Scientist: The target is ImmA, a zinc-dependent M78 family peptidase from Oxalobacteraceae. Its sequence is: MALAEARPRTGVEAATKVLEHYWDGRIPIRPELIAERMKVAMVGRGAQGDDAYQFSGYFSFRDGVPTIEYNVNDPLVRRRFTVAHELGHFILGHQDAPRDYPDSFGSKNNSLVERQANQFAAELLMPAKVVKAMAFTGLTSVEALAEAFAVSKVAMGHRLSNLSLNT

The starting antibody Fv is: VH: QVQLVQSGAEVKKPGASVKVSCKASGYTPAVDIINWVRQAPRQGLEWMGMIDINYDHTRYAQKFKDRVTMTRDTSTSTVYMELSSLRSEDTAVYYCARDQFRLSSWLNGDYWGQGTLVTVSS VL: DIVMTQTPLSLSVTPGQPASISCRSSESLLDDDGDTQLYWYLHKPGQPPQLLIYLVSNRASGVPDRFSGSGSGTDFTLKISRVEAEDVGVYYCMQRLQLPLTFGGGTKVEIK

Structure prediction before any mutation:
């Protein structure tokens, strides 16, 4: 109820507002530049291994500064998604009360929070209006769009399907 | 602020070709579409086609498909419209226009070039 | 192709009086995002066309508030609450729902 009046209620609404204020209008969308303009610090971790699937790209406050951690060994498209996803946690109000993960609601809270952050990341990196504008001119190849937006073909394929633009 | 500056007026004979340029100045976003619209004497506005400056994508109105070619030079931020096999009914003012309304939250406004008169007469 | 039909073809208006221009499309201009892809342009003598209204009712930057747009589906209206000398020209509606982009036939507005 109150979310519609003061702050974004959905990941899509949040991403739209962030793009309106902080995006330079260029594709691929660079979530690291957006984070910088939002005064969010980024810290790269040099994972020794190959535990990219276990890497917790969590948003936290370090000395009062909102901070995103990411794995420097991840492919660029994955790092970009991680930064966008953690920006989602920041902007969706997950910073309203510092979260101590041992005391959070179990899978239910984490599942909802993660879905919202994923919705935010998808919209931030592949904005519906921009994807549709390119499709309107006839650029609808999954391969070409994935390259232009610097996302995986799988991610762009899902995006096109969700926007009813698949061919 | 974005401005579009077109090449000057031309006089052509039937059967010739004309190439009109449109130079964009100012910031050019990643999705930057230039439309070409013409107006013949005592007639309305007619869309001819569009080109995306950054991705070299074009779409042409069916009426012009076989006679029009739109190209771009990203190093000078210039697009070109070439219309071949000119006829007297191609006498018109030709405008380039930047399509802002898909990205209106970022770009504010809709920008048109000053127009280029092309006269086709024997 | 979506056919855009404007009425009237011309208006002769006493300065300070209102004007109203109708535009009808052959198909609904509502897209699947809930936006209605209807635009109004003014083509003044000696100038390029100028965007007045986007998405039915939103005034473009710098457009005076005496201009207003309304409508839905297939029926749209541009109103000028008080016509001024600088409002003389030909007004066009345009749809951007699908290619080709198509304009109405135009409405010439003159001062009596």
């Amino acid at each position: 109820m109150a979310l519609a009046e003061a702050r974004p209620r959905t990941g899509v609404e949040a991403a739209t507002k962030v793009l309106e204020h902080y995006w330079d209008g260029r594709i691929p969308i660079r979530p690291e530049l957006i984070a910088e303009r939002m005064k969010v610090a980024m810290v790269g971790r040099g994972a020794q291994g190959d535990d990219a699937y276990q890497f917790s790209g969590y948003f936290s406050f370090r000395d009062g500064v909102p901070t995103i951690e990411y794995n420097v060994n991840d492919p660029l498209v994955r790092r970009r998604f991680t930064v966008a996803h953690e920006l989602g946690h920041f902007i969706l109000g997950h910073q309203d009360a510092p979260r101590d993960y041992p005391d959070s609601f179990g899978s239910k809270n984490n599942s909802l929070v993660e879905r919202q952050a994923n919705q935010f990341a998808a919209e931030l990196l592949m904005p519906a209006k921009v994807v549709k504008a390119m499709a309107f001119t006839g650029l609808t190849s999954v391969e070409a769009l994935a390259e232009a937006f610097a996302v995986s073909k799988v991610a762009m394929g899902h995006r096109l399907s969700n926007l009813s633009l698949n061919t | 602020q974005v401005q579009l500056v077109q090449s000057g007026a031309e006089v052509k004979k039937p059967g010739a070709s004309v190439k009109v340029s449109c130079k964009a100045s100012g910031y050019t976003p990643a999705v930057d579409i230039i439309n070409w619209v013409r107006q013949a004497p005592r007639q309305g506005l007619e869309w001819m086609g569009m080109i995306d400056i950054n991705y070299d994508h074009t779409r042409y109105a069916q009426k012009f498909k076989d006679r029009v070619t739109m190209t771009r030079d990203t190093s000078t931020s210039t697009v070109y419209m070439e219309l071949s096999s000119l006829r007297s009914e191609d006498t018109a003012v030709y405008y380039c226009a930047r399509d802002q309304f898909r990205l209106s939250s970022w770009l504010n406004g809709d920008y048109w070039g000053q127009g280029t008169l092309v006269t086709v007469s024997s | 192709d979506i056919v855009m039909t404007q009425t009237p073809l011309s208006l002769s208006v006493t300065p300070g009086q209102p004007a109203s221009i109708s535009c009808r499309s052959s198909e609904s201009l509502l897209d699947d995002d809930g936006d209605t892809q209807l635009y109004w342009y003014l083509h003044k003598p000696g100038q390029p066309p100028q965007l007045l209204i986007y998405l039915v009712s939103n005034r473009a930057s710098g457009v005076p508030d005496r201009f207003s747009g309304s409508g839905s589906g297939t029926d749209f209206t541009l109103k000028i609450s008080r016509v001024e000398a600088e409002d003389v020209g030909v007004y066009y509606c345009m749809q951007r729902l699908q290619l080709p982009l198509t304009f109405g036939g135009g409405t010439k507005v003159e001062i009596k």

Where is the site?

Colleague: It spans helices and loops around target residues 19–27 and 129–139, plus Ala148. All structures here are computed models, and the binding outcomes are predicted from them, not measured. Numbering is sequential along each chain. Binder residues carry VH or VL, and the rest are the target's.

Scientist: The first step is VL Leu99Val, where leucine rests against Phe136. What happens?

Colleague: The modelled interaction gets stronger, and this becomes the parent sequence. Valine keeps the Phe136 contact, although VL Asp32 loses its salt bridge to Lys132. A shorter hydrophobic side chain may fit the ring more comfortably.

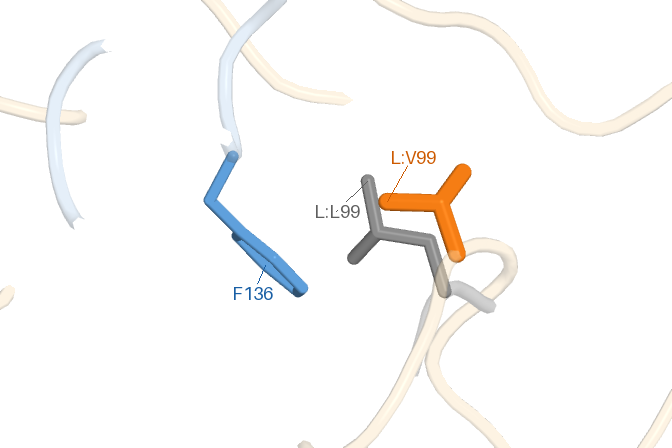
VL Leu99Val beside Phe136, with the old side chain gray, the new one orange and the target blue. These views use one predicted model apiece and draw its polar contacts as dashes; some don't hold up in repeat predictions, and the text doesn't count them.

Scientist: What about VH Met50Tyr + VH Thr58Asn + VL Val99Asn? Methionine contacts Phe136 and Thr137, threonine grazes Thr137, and valine meets Phe136.

Colleague: The predicted interaction is much weaker, with no reliable pose. Adding bulk and polarity around Phe136 may spoil its packing, but no single swap can be blamed.

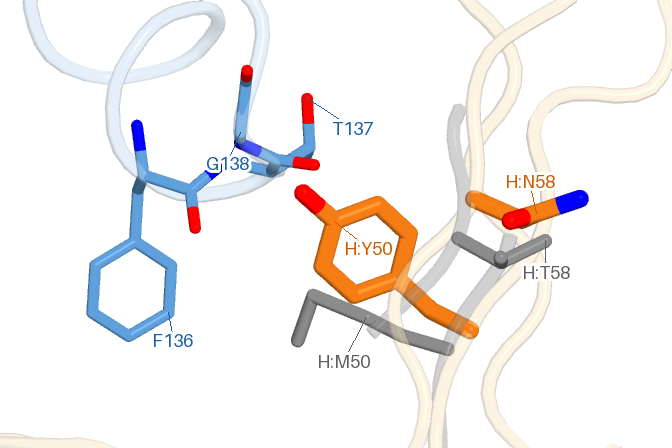
VH Met50Tyr + VH Thr58Asn overlaid on the earlier pose, near Phe136, Thr137 and Gly138.

Scientist: Next is VH Phe101Asn + VH Leu103Val + VL Asp35Leu. Phenylalanine lies against Lys129, Val130 and Ala133, leucine touches Leu19 and Trp23, and aspartate pairs with Lys129.

Colleague: That greatly weakens the modelled interaction and leaves the binder's placement uncertain. Giving up hydrophobic surface and a salt bridge together is a plausible cause.

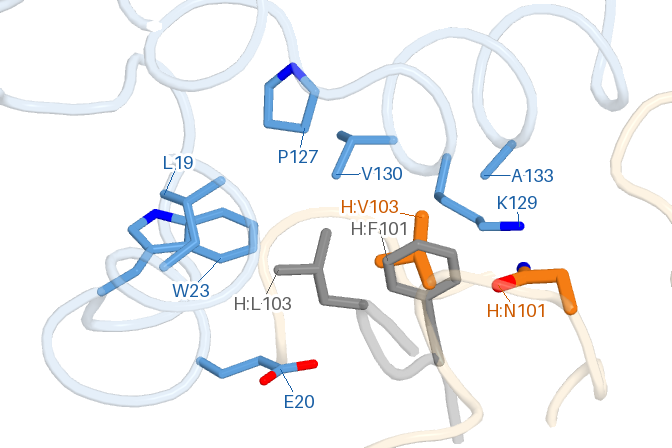
VH Phe101Asn + VH Leu103Val overlaid on the earlier pose, near Leu19, Trp23, Lys129, Val130 and Ala133.

Scientist: And VL Arg96Gln, where arginine leans on Phe136?

Colleague: The interaction comes out weaker in the model, and the new contacts can't be trusted. Arginine's long chain and flat, charged tip may suit an aromatic ring better than glutamine does.

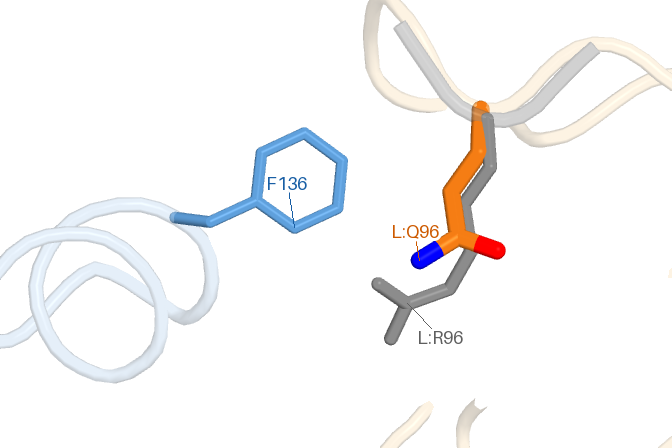
VL Arg96Gln beside Phe136.

Scientist: Its neighbor only brushes Phe136. How does VL Leu97Thr fare?

Colleague: The modelled interaction weakens. Threonine brushes the ring just as lightly, so the contacts don't explain the loss.

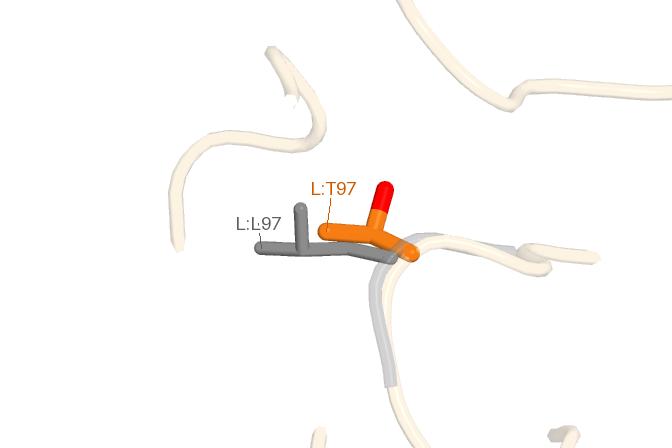
VL Leu97Thr, with no target residue near enough to draw.

Scientist: What does VH His57Leu do? Histidine sits against Gly138 and Leu139.

Colleague: It gives a weaker predicted interaction and no dependable pose. This loop, with glycine leaving its backbone accessible, may prefer a polar ring to a purely hydrophobic group.

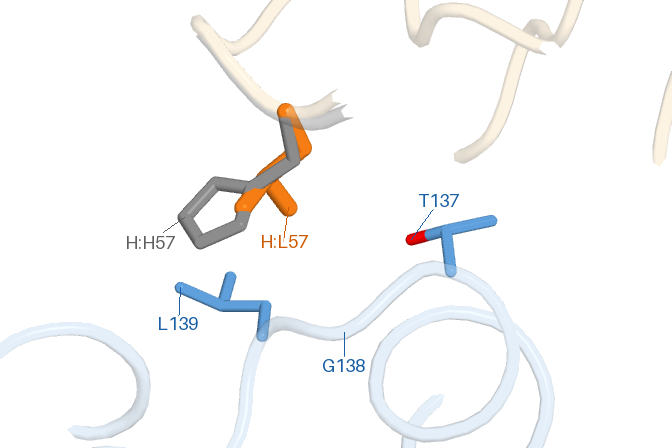
VH His57Leu near Thr137, Gly138 and Leu139.

Scientist: Now take VH Ile34Met + VH Tyr55Phe + VL Asp32Ser. Tyrosine contacts Met134, Leu139 and Ala148, while the other two have no lasting target contact.

Colleague: The modelled interaction strengthens, and all three enter the parent sequence. Phenylalanine keeps tyrosine's partners, and serine hydrogen-bonds to Lys132. VH Asp52 also gains contact with Thr137, and VH Trp106 with Phe136. Removing a hydroxyl may suit that hydrophobic patch, but this step can't separate the swaps.

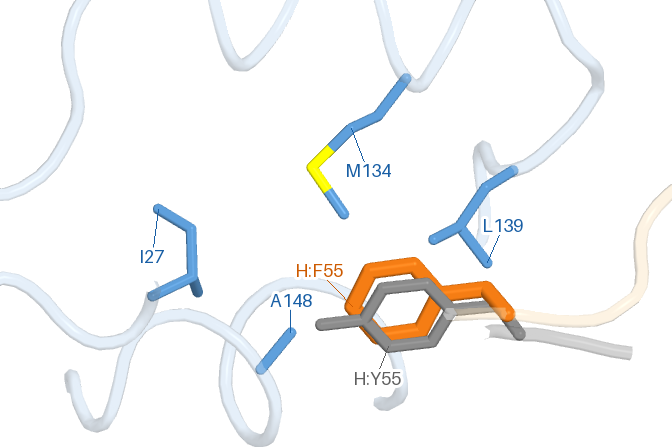
VH Tyr55Phe among Ile27, Met134, Leu139 and Ala148.

Scientist: How about VL Asp33His? Aspartate forms salt bridges with Lys129 and Lys132.

Colleague: The predicted interaction gets weaker. Histidine still touches Lys132, but both bridges go, as does the contact between VH Trp106 and Phe136. The lysines probably favor a negative charge here.

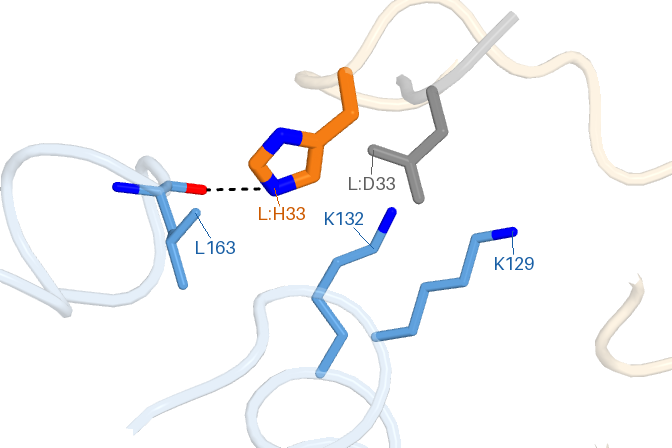
VL Asp33His near Lys129, Lys132 and Leu163.

Scientist: And VH Val31Met, where valine meets Val130 and Ala133?

Colleague: Modelled strength is about the same, so the parent sequence stays. Methionine keeps both partners. VH His57 gains a hydrogen bond to the Gly138 backbone, while VH Asp52 loses Thr137 and VH Trp106 loses Phe136. These changes may cancel out.

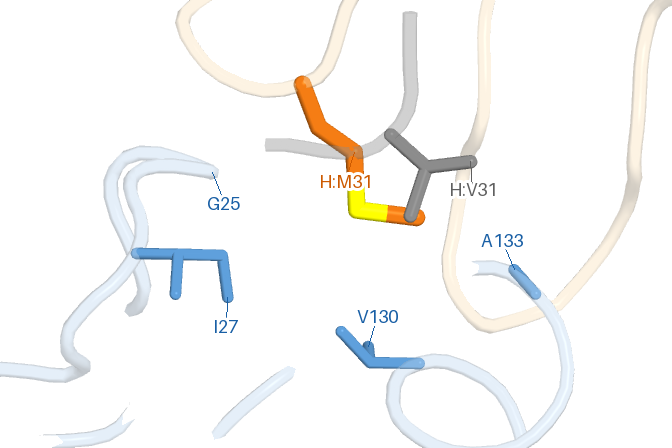
VH Val31Met near Gly25, Ile27, Val130 and Ala133.

Scientist: What comes of VH Pro29Asn + VH His57Tyr + VH Leu103Gln? Proline skims Gly25, histidine now rests on Leu139, and leucine contacts Leu19 and Trp23.

Colleague: A much weaker modelled interaction. Asparagine still skims Gly25 and tyrosine covers Gly138 and Leu139, but glutamine hardly reaches Leu19, Glu20 and Trp23. VH Ala30 gains packing against Gly25, and VH Trp106 loses Phe136. Losing leucine's hydrophobic contact may contribute, though its effect isn't isolated.

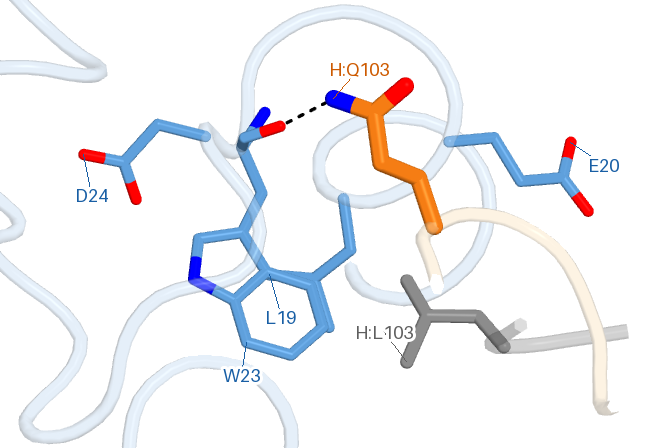
VH Leu103Gln near Leu19, Glu20, Trp23 and Asp24, with the old binder overlaid on the new pose.

Scientist: VL Val99Asp replaces the valine against Phe136. With what result?

Colleague: The predicted interaction weakens sharply, and no convincing pose emerges. Burying a carboxylate against that ring is probably costly. A need for a nonpolar side chain also fits the earlier step containing asparagine here.

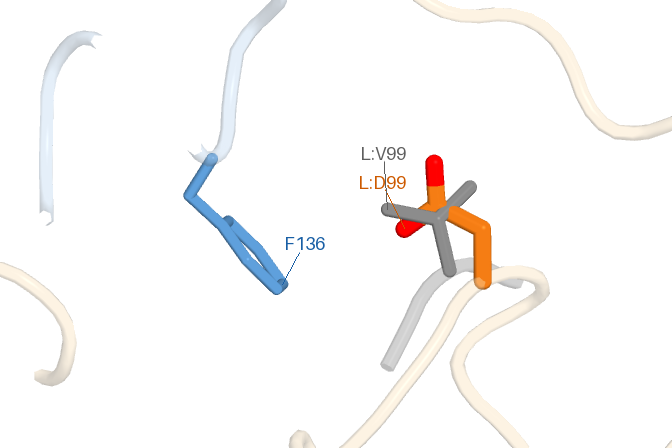
VL Val99Asp overlaid on the earlier pose, beside Phe136.

Scientist: What about VL Leu97Lys, at the leucine on the fringe of Phe136?

Colleague: The modelled interaction is essentially unchanged, and the swap isn't kept. Lysine stays on the fringe too. Its long carbon chain might replace leucine better than threonine does, but the contacts don't distinguish them.

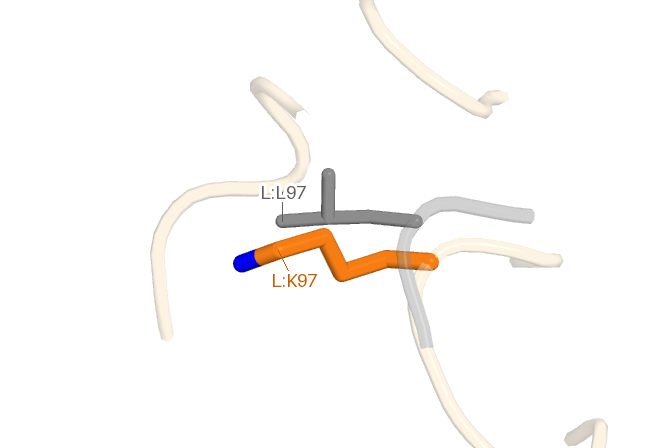
VL Leu97Lys, with no target residue within drawing distance.

Scientist: VL Ser32Asp restores the starting residue where serine hydrogen-bonds to Lys132. Does it matter?

Colleague: Predicted strength holds about level, and serine stays. Aspartate makes no persistent contact, so that hydrogen bond seems dispensable. The earlier gain therefore probably comes from one or both of the accompanying VH swaps.

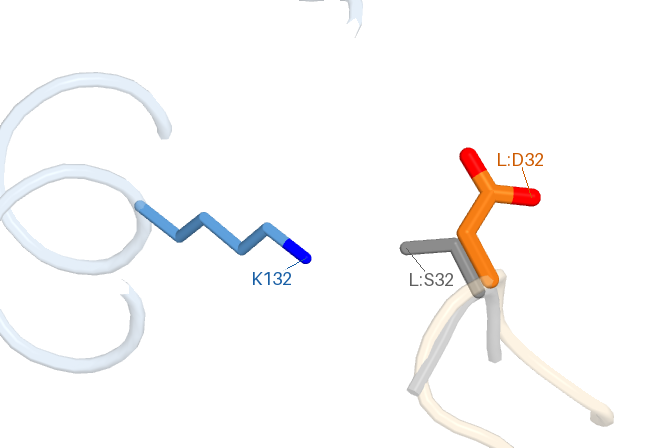
VL Ser32Asp beside Lys132.

Scientist: And VH His57Phe, with histidine against Leu139?

Colleague: The modelled interaction gets weaker, even though phenylalanine contacts both Gly138 and Leu139. Together with leucine, and less directly tyrosine, this suggests that histidine's compact, polar ring matters more than hydrophobic coverage.

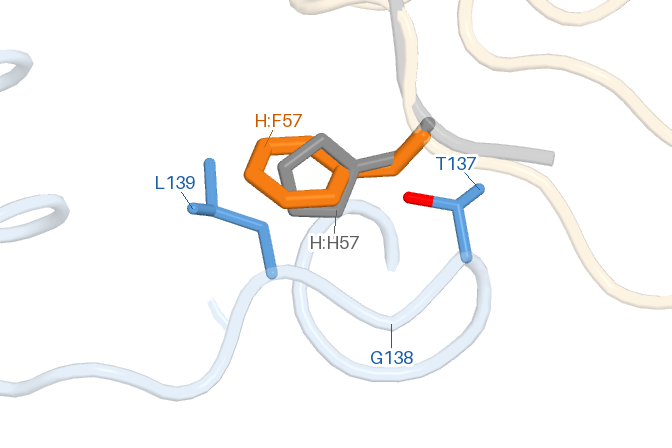
VH His57Phe near Thr137, Gly138 and Leu139.

Scientist: What happens with VH Gly109Ile? This CDR-H3 glycine has no stable contact with the target.

Colleague: The modelled interaction becomes much stronger, and the swap joins the parent sequence. Isoleucine has no stable target contact either. However, VH Phe101 now reaches Trp23, VH Leu103 hydrogen-bonds through its backbone to Lys129, and VH Trp106 hydrogen-bonds to the Lys129 backbone. Replacing flexible glycine may settle the loop into a better-fitting shape.

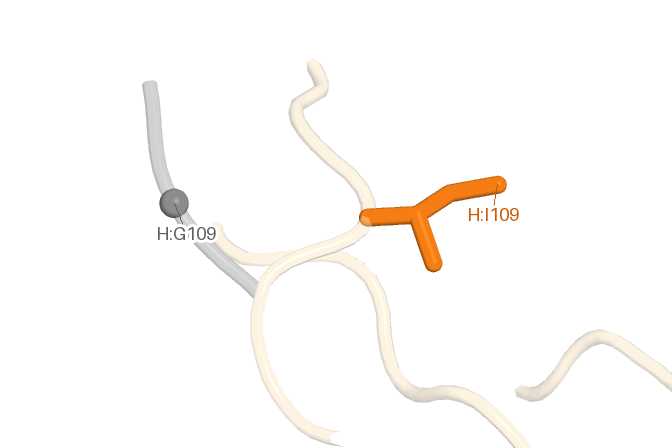
VH Gly109Ile, with the old binder overlaid on the new pose and no target residue close enough to show.

Scientist: Which design is best overall?

Colleague: The one carrying VH Ile34Met + VH Tyr55Phe + VH Gly109Ile + VL Asp32Ser + VL Leu99Val. Its predicted interaction is much stronger than the starting design's, and its interface is modelled with confidence. Its sequence is: VH: QVQLVQSGAEVKKPGASVKVSCKASGYTPAVDIMNWVRQAPRQGLEWMGMIDINFDHTRYAQKFKDRVTMTRDTSTSTVYMELSSLRSEDTAVYYCARDQFRLSSWLNIDYWGQGTLVTVSS VL: DIVMTQTPLSLSVTPGQPASISCRSSESLLDSDGDTQLYWYLHKPGQPPQLLIYLVSNRASGVPDRFSGSGSGTDFTLKISRVEAEDVGVYYCMQRLQVPLTFGGGTKVEIK

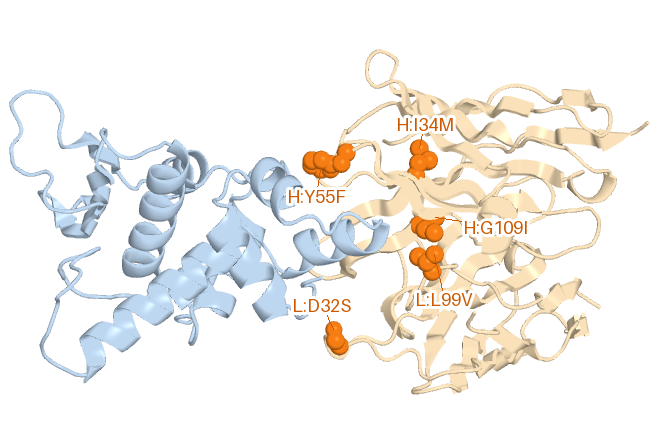
The final complex, with the target pale blue, the binder pale orange and side chains that differ from the start as orange spheres.

Scientist: So what does this target want from a binder?

Colleague: The predictions favor enclosing Phe136 with VH Met50, VH Trp106, VL Arg96, VL Leu101 and a small hydrophobic residue at VL 99. They favor nonpolar side chains at VH Phe55, against Met134, Leu139 and Ala148, and at VH Phe101 and VH Leu103, around Trp23, though that evidence comes from combined swaps. They also favor acidic VL Asp33 and VL Asp35 facing Lys132 and Lys129, histidine at VH 57, which hydrogen-bonds to the Thr137 backbone in the final model, and isoleucine at VH 109, apparently to support CDR-H3.

They argue against an acid at VL 99, glutamine at VL 96, threonine at VL 97, purely hydrophobic residues at VH 57, and removing the charge at VL 33.